A minibinder for the hydrogenase maturation factor HypA

The target is the hydrogenase maturation factor HypA from Actinomycetes.

Target sequence: MHELAIAESIVDAVCDKAVGRRVHRVTLRVGALTAVVPEAMRFCFDLAVEGTVADGAALEIVELPGAASCRSCGATVMLESPILLCSCGSADLAVTAGRELQIVSMEVG

Starting binder sequence: GRYLIHFIQAPNGDEFELVFDLDKSYEYSDGQEVIVFIEDSDGNLYEVIAEIIIEDGEFDAEITLIRTN

Here is the predicted structure of the unmutated complex.
Amino acid sequence: MHELAIAESIVDAVCDKAVGRRVHRVTLRVGALTAVVPEAMRFCFDLAVEGTVADGAALEIVELPGAASCRSCGATVMLESPILLCSCGSADLAVTAGRELQIVSMEVG
Amino acid sequence: GRYLIHFIQAPNGDEFELVFDLDKSYEYSDGQEVIVFIEDSDGNLYEVIAEIIIEDGEFDAEITLIRTN
């Protein structure tokens, strides 16, 4: 299950960063291109934290849109539709945002 | 004590921690900017701007990283 494996990796990192302190809240930045479903992620996180220093911690998810740079004209293209084309007509795009999956902050203590 | 830890990643992959002591959150105002300067392992210099957010008794910050060299 996509979200469960991700949640387990995040909880491992959370526990490493906690250094034995109790974790009360974790804030994640999640890009649109990760295909992570926030509701499923919250469920999987709650399972993965069981028995760790992060057990019962609140999970806050910040969703970020996808973006790319056009290699032909240099314009920024927002990836908000199934059509991945620059307004210049090029499909030669370099993804610049939307793959984020990172711990932004934690409340510990 | 209770702490809010923000993890800041420089473009070269180096990670920094910006730590707020929540027992001292009364020292900050909503919308206040806290500015610190950091240097990554490659010698790149950055200005870290933390805009303090206090809403319904919750303390947080929004981080902006600006390369200065």

All structures and binding outcomes here are computed predictions, untested by experiment.

The first round makes the substitution Glu33→Arg in the binder's third strand, where the glutamate has no steady contact with the target. In the presence of Arg33, predicted binding appears enhanced. The arginine makes no steady contact either, so the interface does not explain the gain. This variant becomes the incumbent, the best design so far and the base for further substitutions.

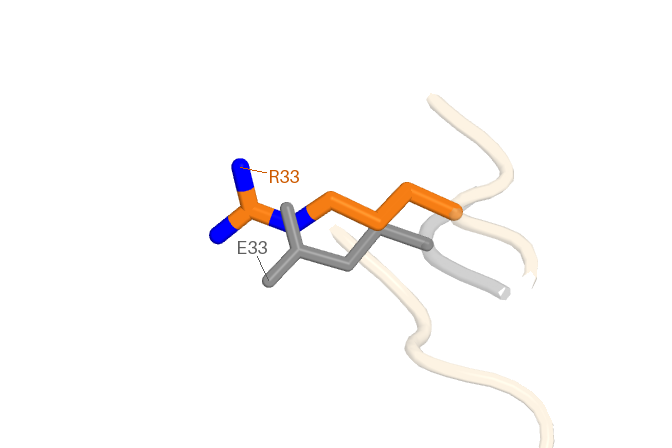
Glu33→Arg, with no target residue near enough to draw; close-ups show the old side chain in gray, the new one in orange and target residues in blue. Here and below, any dashes link polar atoms that lie close in one sampled model; a bond that most other predictions lack is treated as absent in the text.

Thr68→Ile alters a binder loop residue with no lasting target contact. In this variant, predicted recognition of the target is intact. Isoleucine also stays clear of the target, which probably makes the lost hydroxyl unimportant. The incumbent stays.

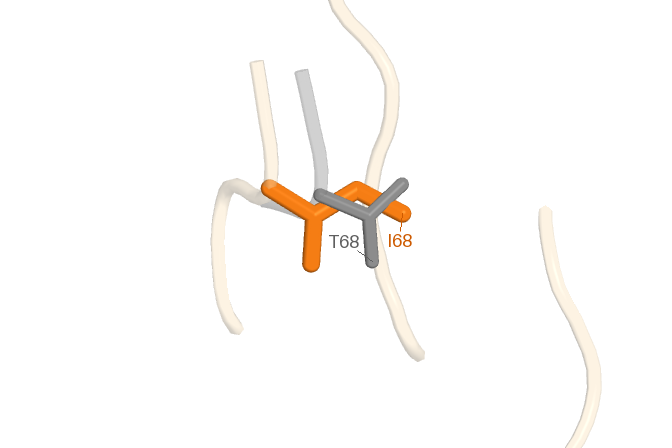
Thr68→Ile, with no target residue within drawing range.

Arg2→Gln comes with His6→Asn. The binder's Arg2, in a loop, lies against target His24 and Glu107, forming a hydrogen bond with the first and a salt bridge with the second; its His6, in the first strand, rests on target Ser105. The modelled interaction suffers greatly. Gln2 meets only target Gly109, and Asn6 just grazes Val104 and Ser105. A new salt bridge from binder Asp60 to target Arg25 apparently cannot make up for the losses, and the pair is dropped.

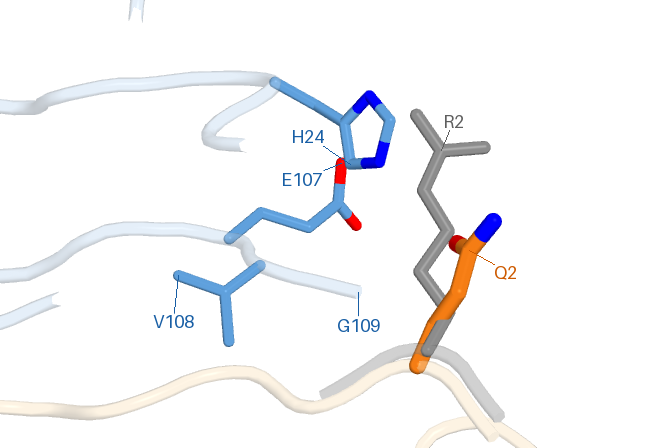
Arg2→Gln with target His24, Glu107, Val108 and Gly109.

Tyr3→Val and Leu4→Glu both fall in the binder's first strand. Tyr3 shares a backbone hydrogen bond with target Val108, while Leu4 brushes Ser105 and Met106. If both are made, binding is predicted to be far poorer. No reliable bound arrangement emerges, so new contacts cannot be read. A carboxylate near target Glu107 might be unwelcome, but either substitution could be responsible.

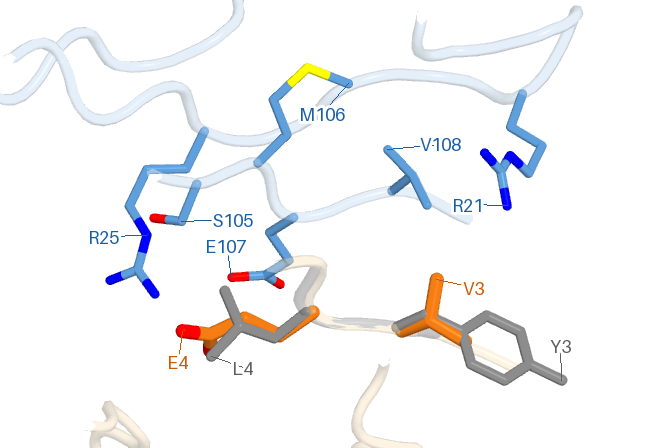
Tyr3→Val and Leu4→Glu laid onto the earlier pose, with target Arg21, Arg25 and Ser105 through Val108.

Phe7→His replaces a first-strand ring that nestles against target Lys17, Ile103, Ser105 and Met106, at a position whose backbone bonds to that of Val104. In the presence of His7, predicted binding appears greatly diminished. The binder adopts a different pose, with no steady contact from this residue. A smaller, more polar ring probably suits this largely nonpolar patch poorly.

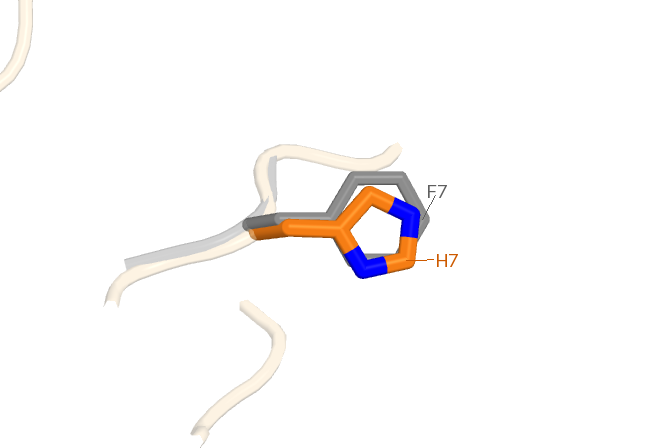
Phe7→His, with the old binder laid onto the new pose and no target residue near enough to draw.

The next round pairs Tyr3→Met, at the backbone link to target Val108, with His6→Gln, over target Ser105. In this variant, predicted recognition is poorer. Both contacts survive, and binder Glu58, Phe59 and Asp60 even add interactions with target Arg25. The contacts offer no clear reason for the decline, and the incumbent stands.

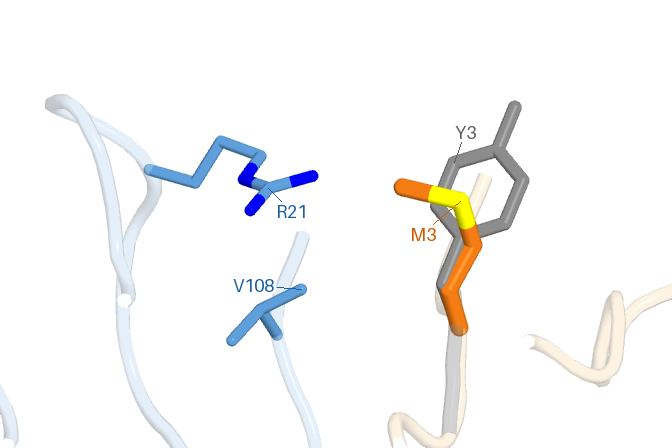
Tyr3→Met with target Arg21 and Val108.

Tyr3→Leu revisits the partner of target Val108, together with Glu58→Lys, which removes a salt bridge between the binder's fifth strand and target Arg25. The modelled interaction is essentially unaffected. Leu3 keeps the backbone bond and adds side-chain contact with Val108, while Lys58 puts a positive charge near Arg25. A gain may offset a loss, or both may matter little. Neither is kept.

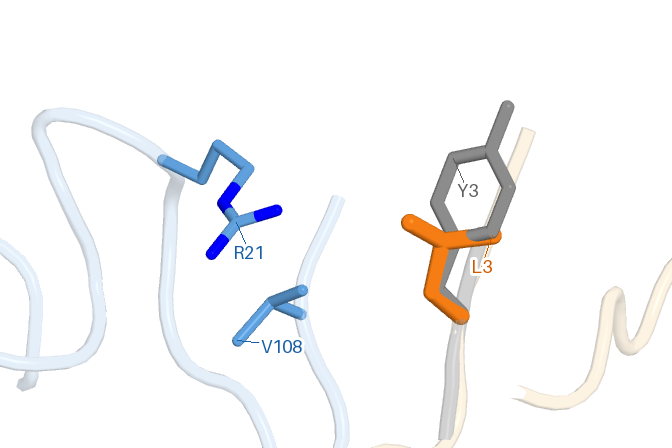
Tyr3→Leu with target Arg21 and Val108.

Arg2→His and Phe7→Leu change the binder residues that engage target His24 and Glu107 and the patch around Ile103. If both are made, binding is expected to be poorer. His2 touches and hydrogen-bonds to Glu107 but loses the salt bridge and the hold on His24. Leu7 retains Lys17, Ile103 and the backbone bond, yet no longer covers Ser105 or Met106. Shorter reach at either position could explain the result.

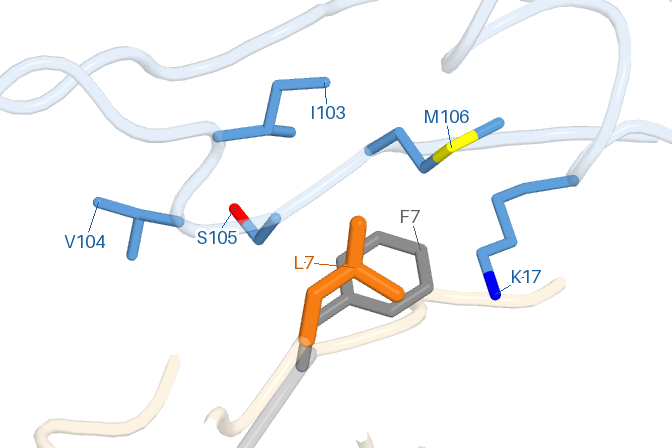
Phe7→Leu with target Lys17 and Ile103 through Met106.

Arg2→Ile accompanies Glu15→Lys. Arg2 forms its salt bridge with target Glu107, and Glu15, in the binder's second strand, forms another with target Lys17. With these substitutions, predicted binding appears diminished. Ile2 only skims His24, Val108 and Gly109, and Lys15 finds no steady partner. Losing the charge pairs is a plausible cause, though their shares cannot be separated.

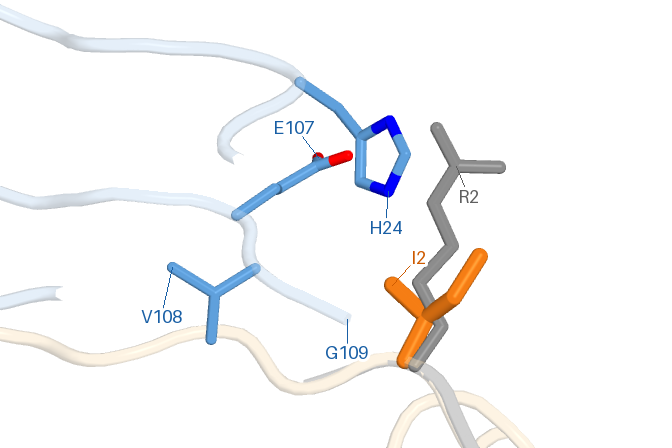
Arg2→Ile with target His24, Glu107, Val108 and Gly109.

Ile5→Gln is combined with Phe7→Leu. The binder's Ile5 bonds through its backbone to target Met106 and leans on Val108, two positions along from Phe7 and its contacts around target Ile103. In this variant, predicted recognition is far poorer, and the binder cannot be placed with confidence. The drop exceeds that of the earlier Leu7 variant, hinting that position 5 needs a nonpolar side chain, although that variant also carried His2.

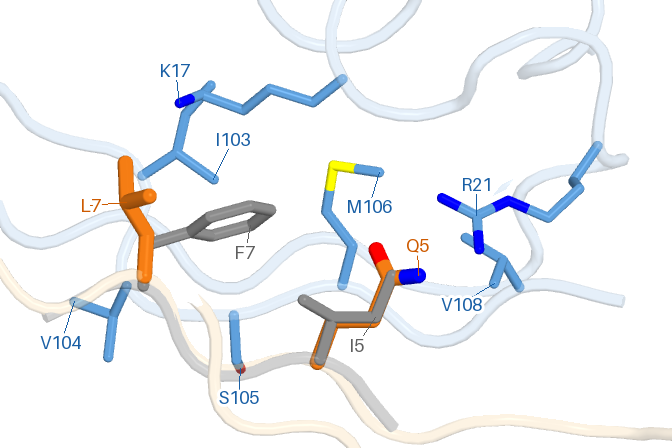
Ile5→Gln and Phe7→Leu laid onto the earlier pose, with target Lys17, Arg21, Ile103 through Met106, and Val108.

Phe7→Glu puts a charge in place of the ring lying against target Lys17, Ile103, Ser105 and Met106. The modelled interaction suffers severely. Glu7 keeps the backbone bond, touches Lys17 and Ile103, and gains a salt bridge with Lys17, but leaves Ser105 and Met106. Broad nonpolar coverage seems worth more here than a charge pair, in keeping with the histidine and leucine variants.

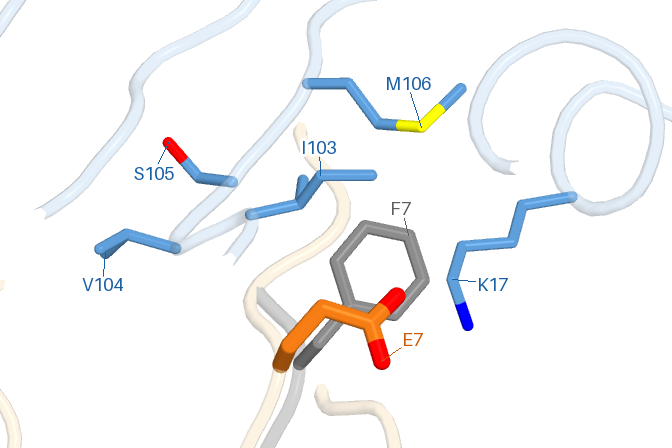
Phe7→Glu with target Lys17 and Ile103 through Met106.

Phe59→Thr changes a residue in the binder's fifth strand that only brushes target Arg25. If it is made, binding is predicted to be poorer. Thr59 forms a backbone hydrogen bond to Arg25, and binder Glu58 and Asp60 add contacts with it, but Glu58 also comes near the like charge of target Glu107. That repulsion, or lost aromatic packing within the binder, may outweigh the additions.

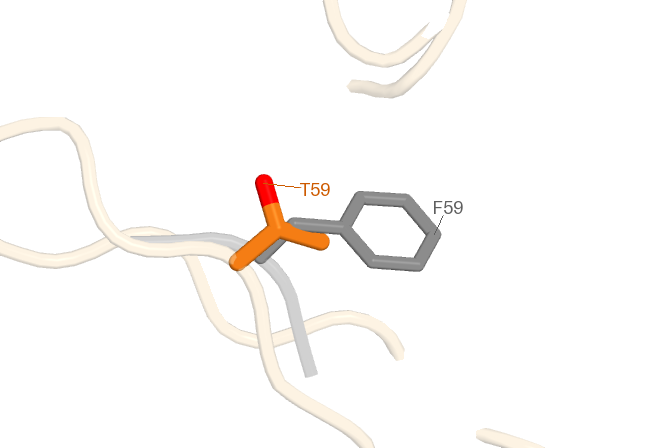
Phe59→Thr, with no target residue close enough to appear.

Leu22→Pro and Asp42→Asn lie in binder loops. Leu22 rests against target Glu107, whereas Asp42 has no steady target contact. In their presence, predicted binding appears sharply diminished. Neither new residue holds a contact with the target. Proline may distort its loop as well as giving up Glu107, though Asn42 could also contribute.

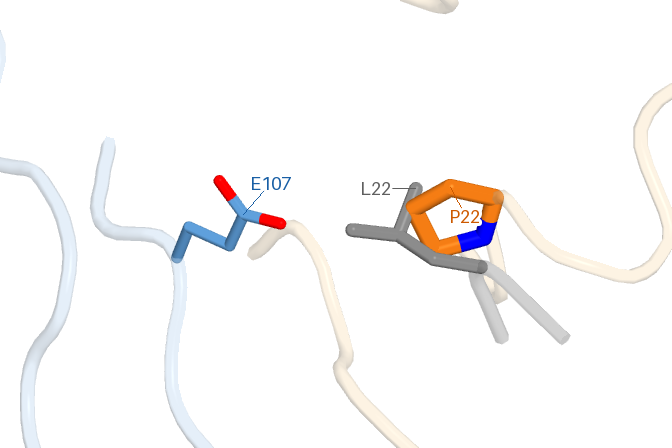
Leu22→Pro with target Glu107.

Leu4→His and Ile5→Val alter neighbors in the binder's first strand, one grazing target Ser105 and Met106, the other bonding to Met106 and touching Val108. In this variant, predicted recognition is poorer. His4 settles on Ser105 and binder His6 reaches Val104, while Val5 keeps the backbone bond but loses Val108. Valine, one carbon smaller, may be too short, although His4 is not cleared.

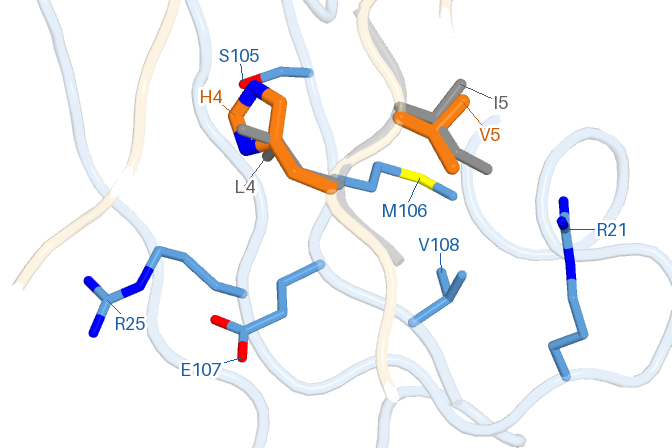
Leu4→His and Ile5→Val with target Arg21, Arg25 and Ser105 through Val108.

Gly1→Arg comes with Leu22→Phe. The binder's terminal glycine skims target Val108 and Gly109, and its Leu22 lies against Glu107. The modelled interaction suffers. Both new residues keep much the same contacts, so the added bulk gains no new partner, and the cause of the loss is unclear.

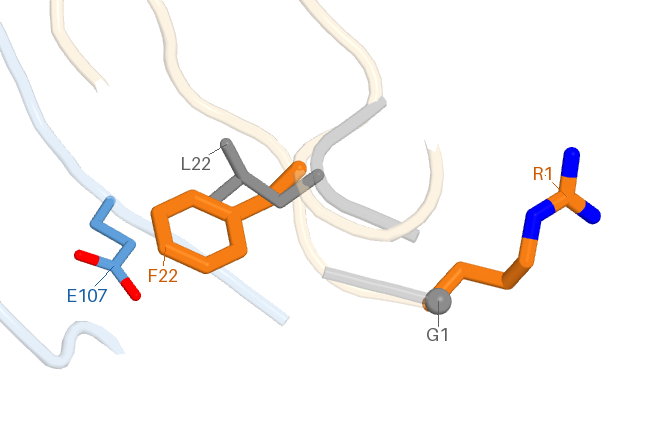
Gly1→Arg and Leu22→Phe with target Glu107.

His6→Phe is paired with Phe37→Glu. His6 sits on target Ser105, while Phe37, in the binder's third strand, has no steady target contact. If both are made, binding is expected to be better. Phe6 stays on Ser105, Glu37 remains away from the target, and binder Leu4 now meets Glu107. The larger nonpolar ring may seat the strand more snugly, which would fit the poorer Asn6 and Gln6 variants, but none of these changes is tested alone. Both substitutions join Arg33 in the new incumbent.

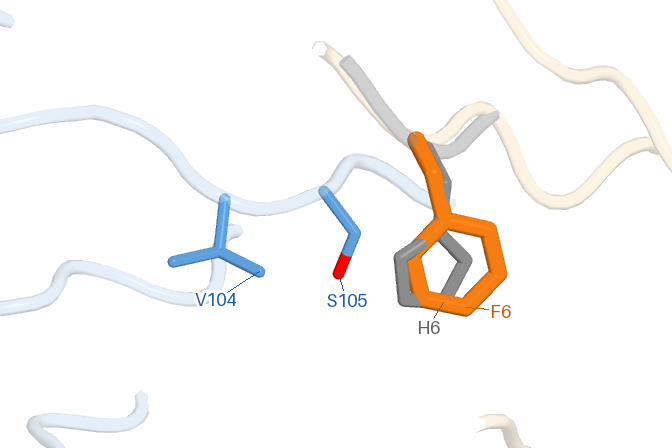
His6→Phe with target Val104 and Ser105.

Arg2→Ser and Tyr3→Gln are made on this incumbent, where Arg2 still engages target His24 and Glu107, and Tyr3 bonds to the backbone of Val108. In their presence, predicted binding appears diminished. Gln3 preserves the backbone bond and adds a hydrogen bond to target Arg21, but Ser2 only grazes Glu107, Val108 and Gly109. The missing arginine is again a likely, though unproven, cause.

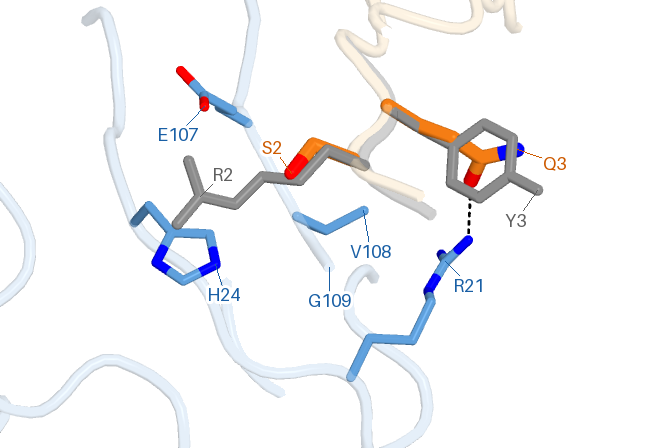
Arg2→Ser and Tyr3→Gln with target Arg21, His24, Glu107, Val108 and Gly109.

Leu22→Met changes only the binder loop residue lying against target Glu107. In this variant, predicted recognition is poorer. Methionine keeps the contact, so the reason is uncertain. Leucine's compact, branched shape may simply fit best, as the proline and phenylalanine variants also suggest. The incumbent stays.

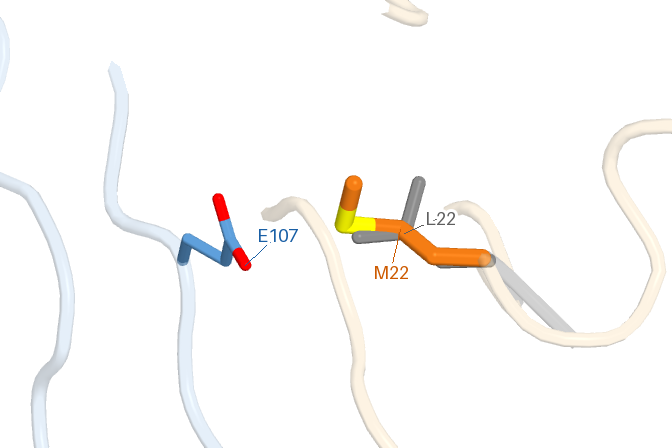
Leu22→Met with target Glu107.

The best design overall carries His6→Phe, Glu33→Arg and Phe37→Glu. Its predicted binding is far better than that of the starting binder, and its interface is modelled with confidence.

Final binder sequence: GRYLIFFIQAPNGDEFELVFDLDKSYEYSDGQRVIVEIEDSDGNLYEVIAEIIIEDGEFDAEITLIRTN

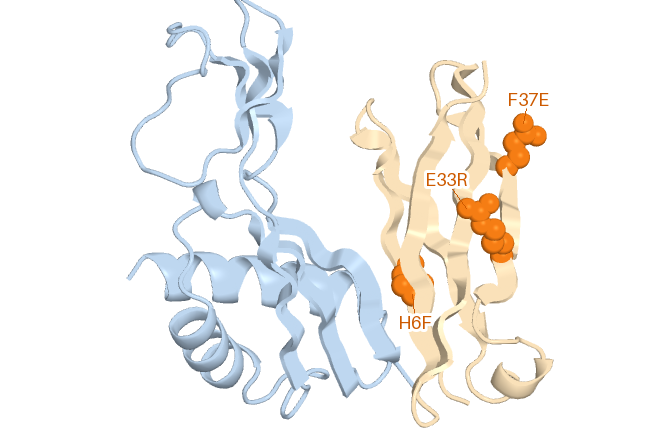
The whole final complex, with the target in pale blue, the binder in pale orange and side chains that differ from the start as orange spheres.

The predictions favor a binder whose first strand pairs with the target's strand, through backbone hydrogen bonds from binder positions 3, 5 and 7 to target Val108, Met106 and Val104. The clearest preference is for phenylalanine at position 7, covering target Lys17, Ile103, Ser105 and Met106. Paired substitutions suggest isoleucine at position 5 against Val108, phenylalanine at 6 over Ser105, and a long, positive arginine at 2 to reach both His24 and Glu107. Position 3 appears to accept leucine as well as tyrosine.

Around this strand, the favored binder keeps Leu4 and Leu22 against target Glu107, and Phe59 near target Arg25. Its Glu15 and Glu58 pair with target Lys17 and Arg25, though neither is shown to be essential. Its Arg33 helps in the predictions without steady target contact, and Glu37 is at least compatible with a gain. The predictions argue against polar or charged side chains at position 7, and against replacing Leu22, even with methionine. Less directly, they discourage shortening Arg2 or Ile5, and giving up close nonpolar packing for an extra hydrogen bond or salt bridge.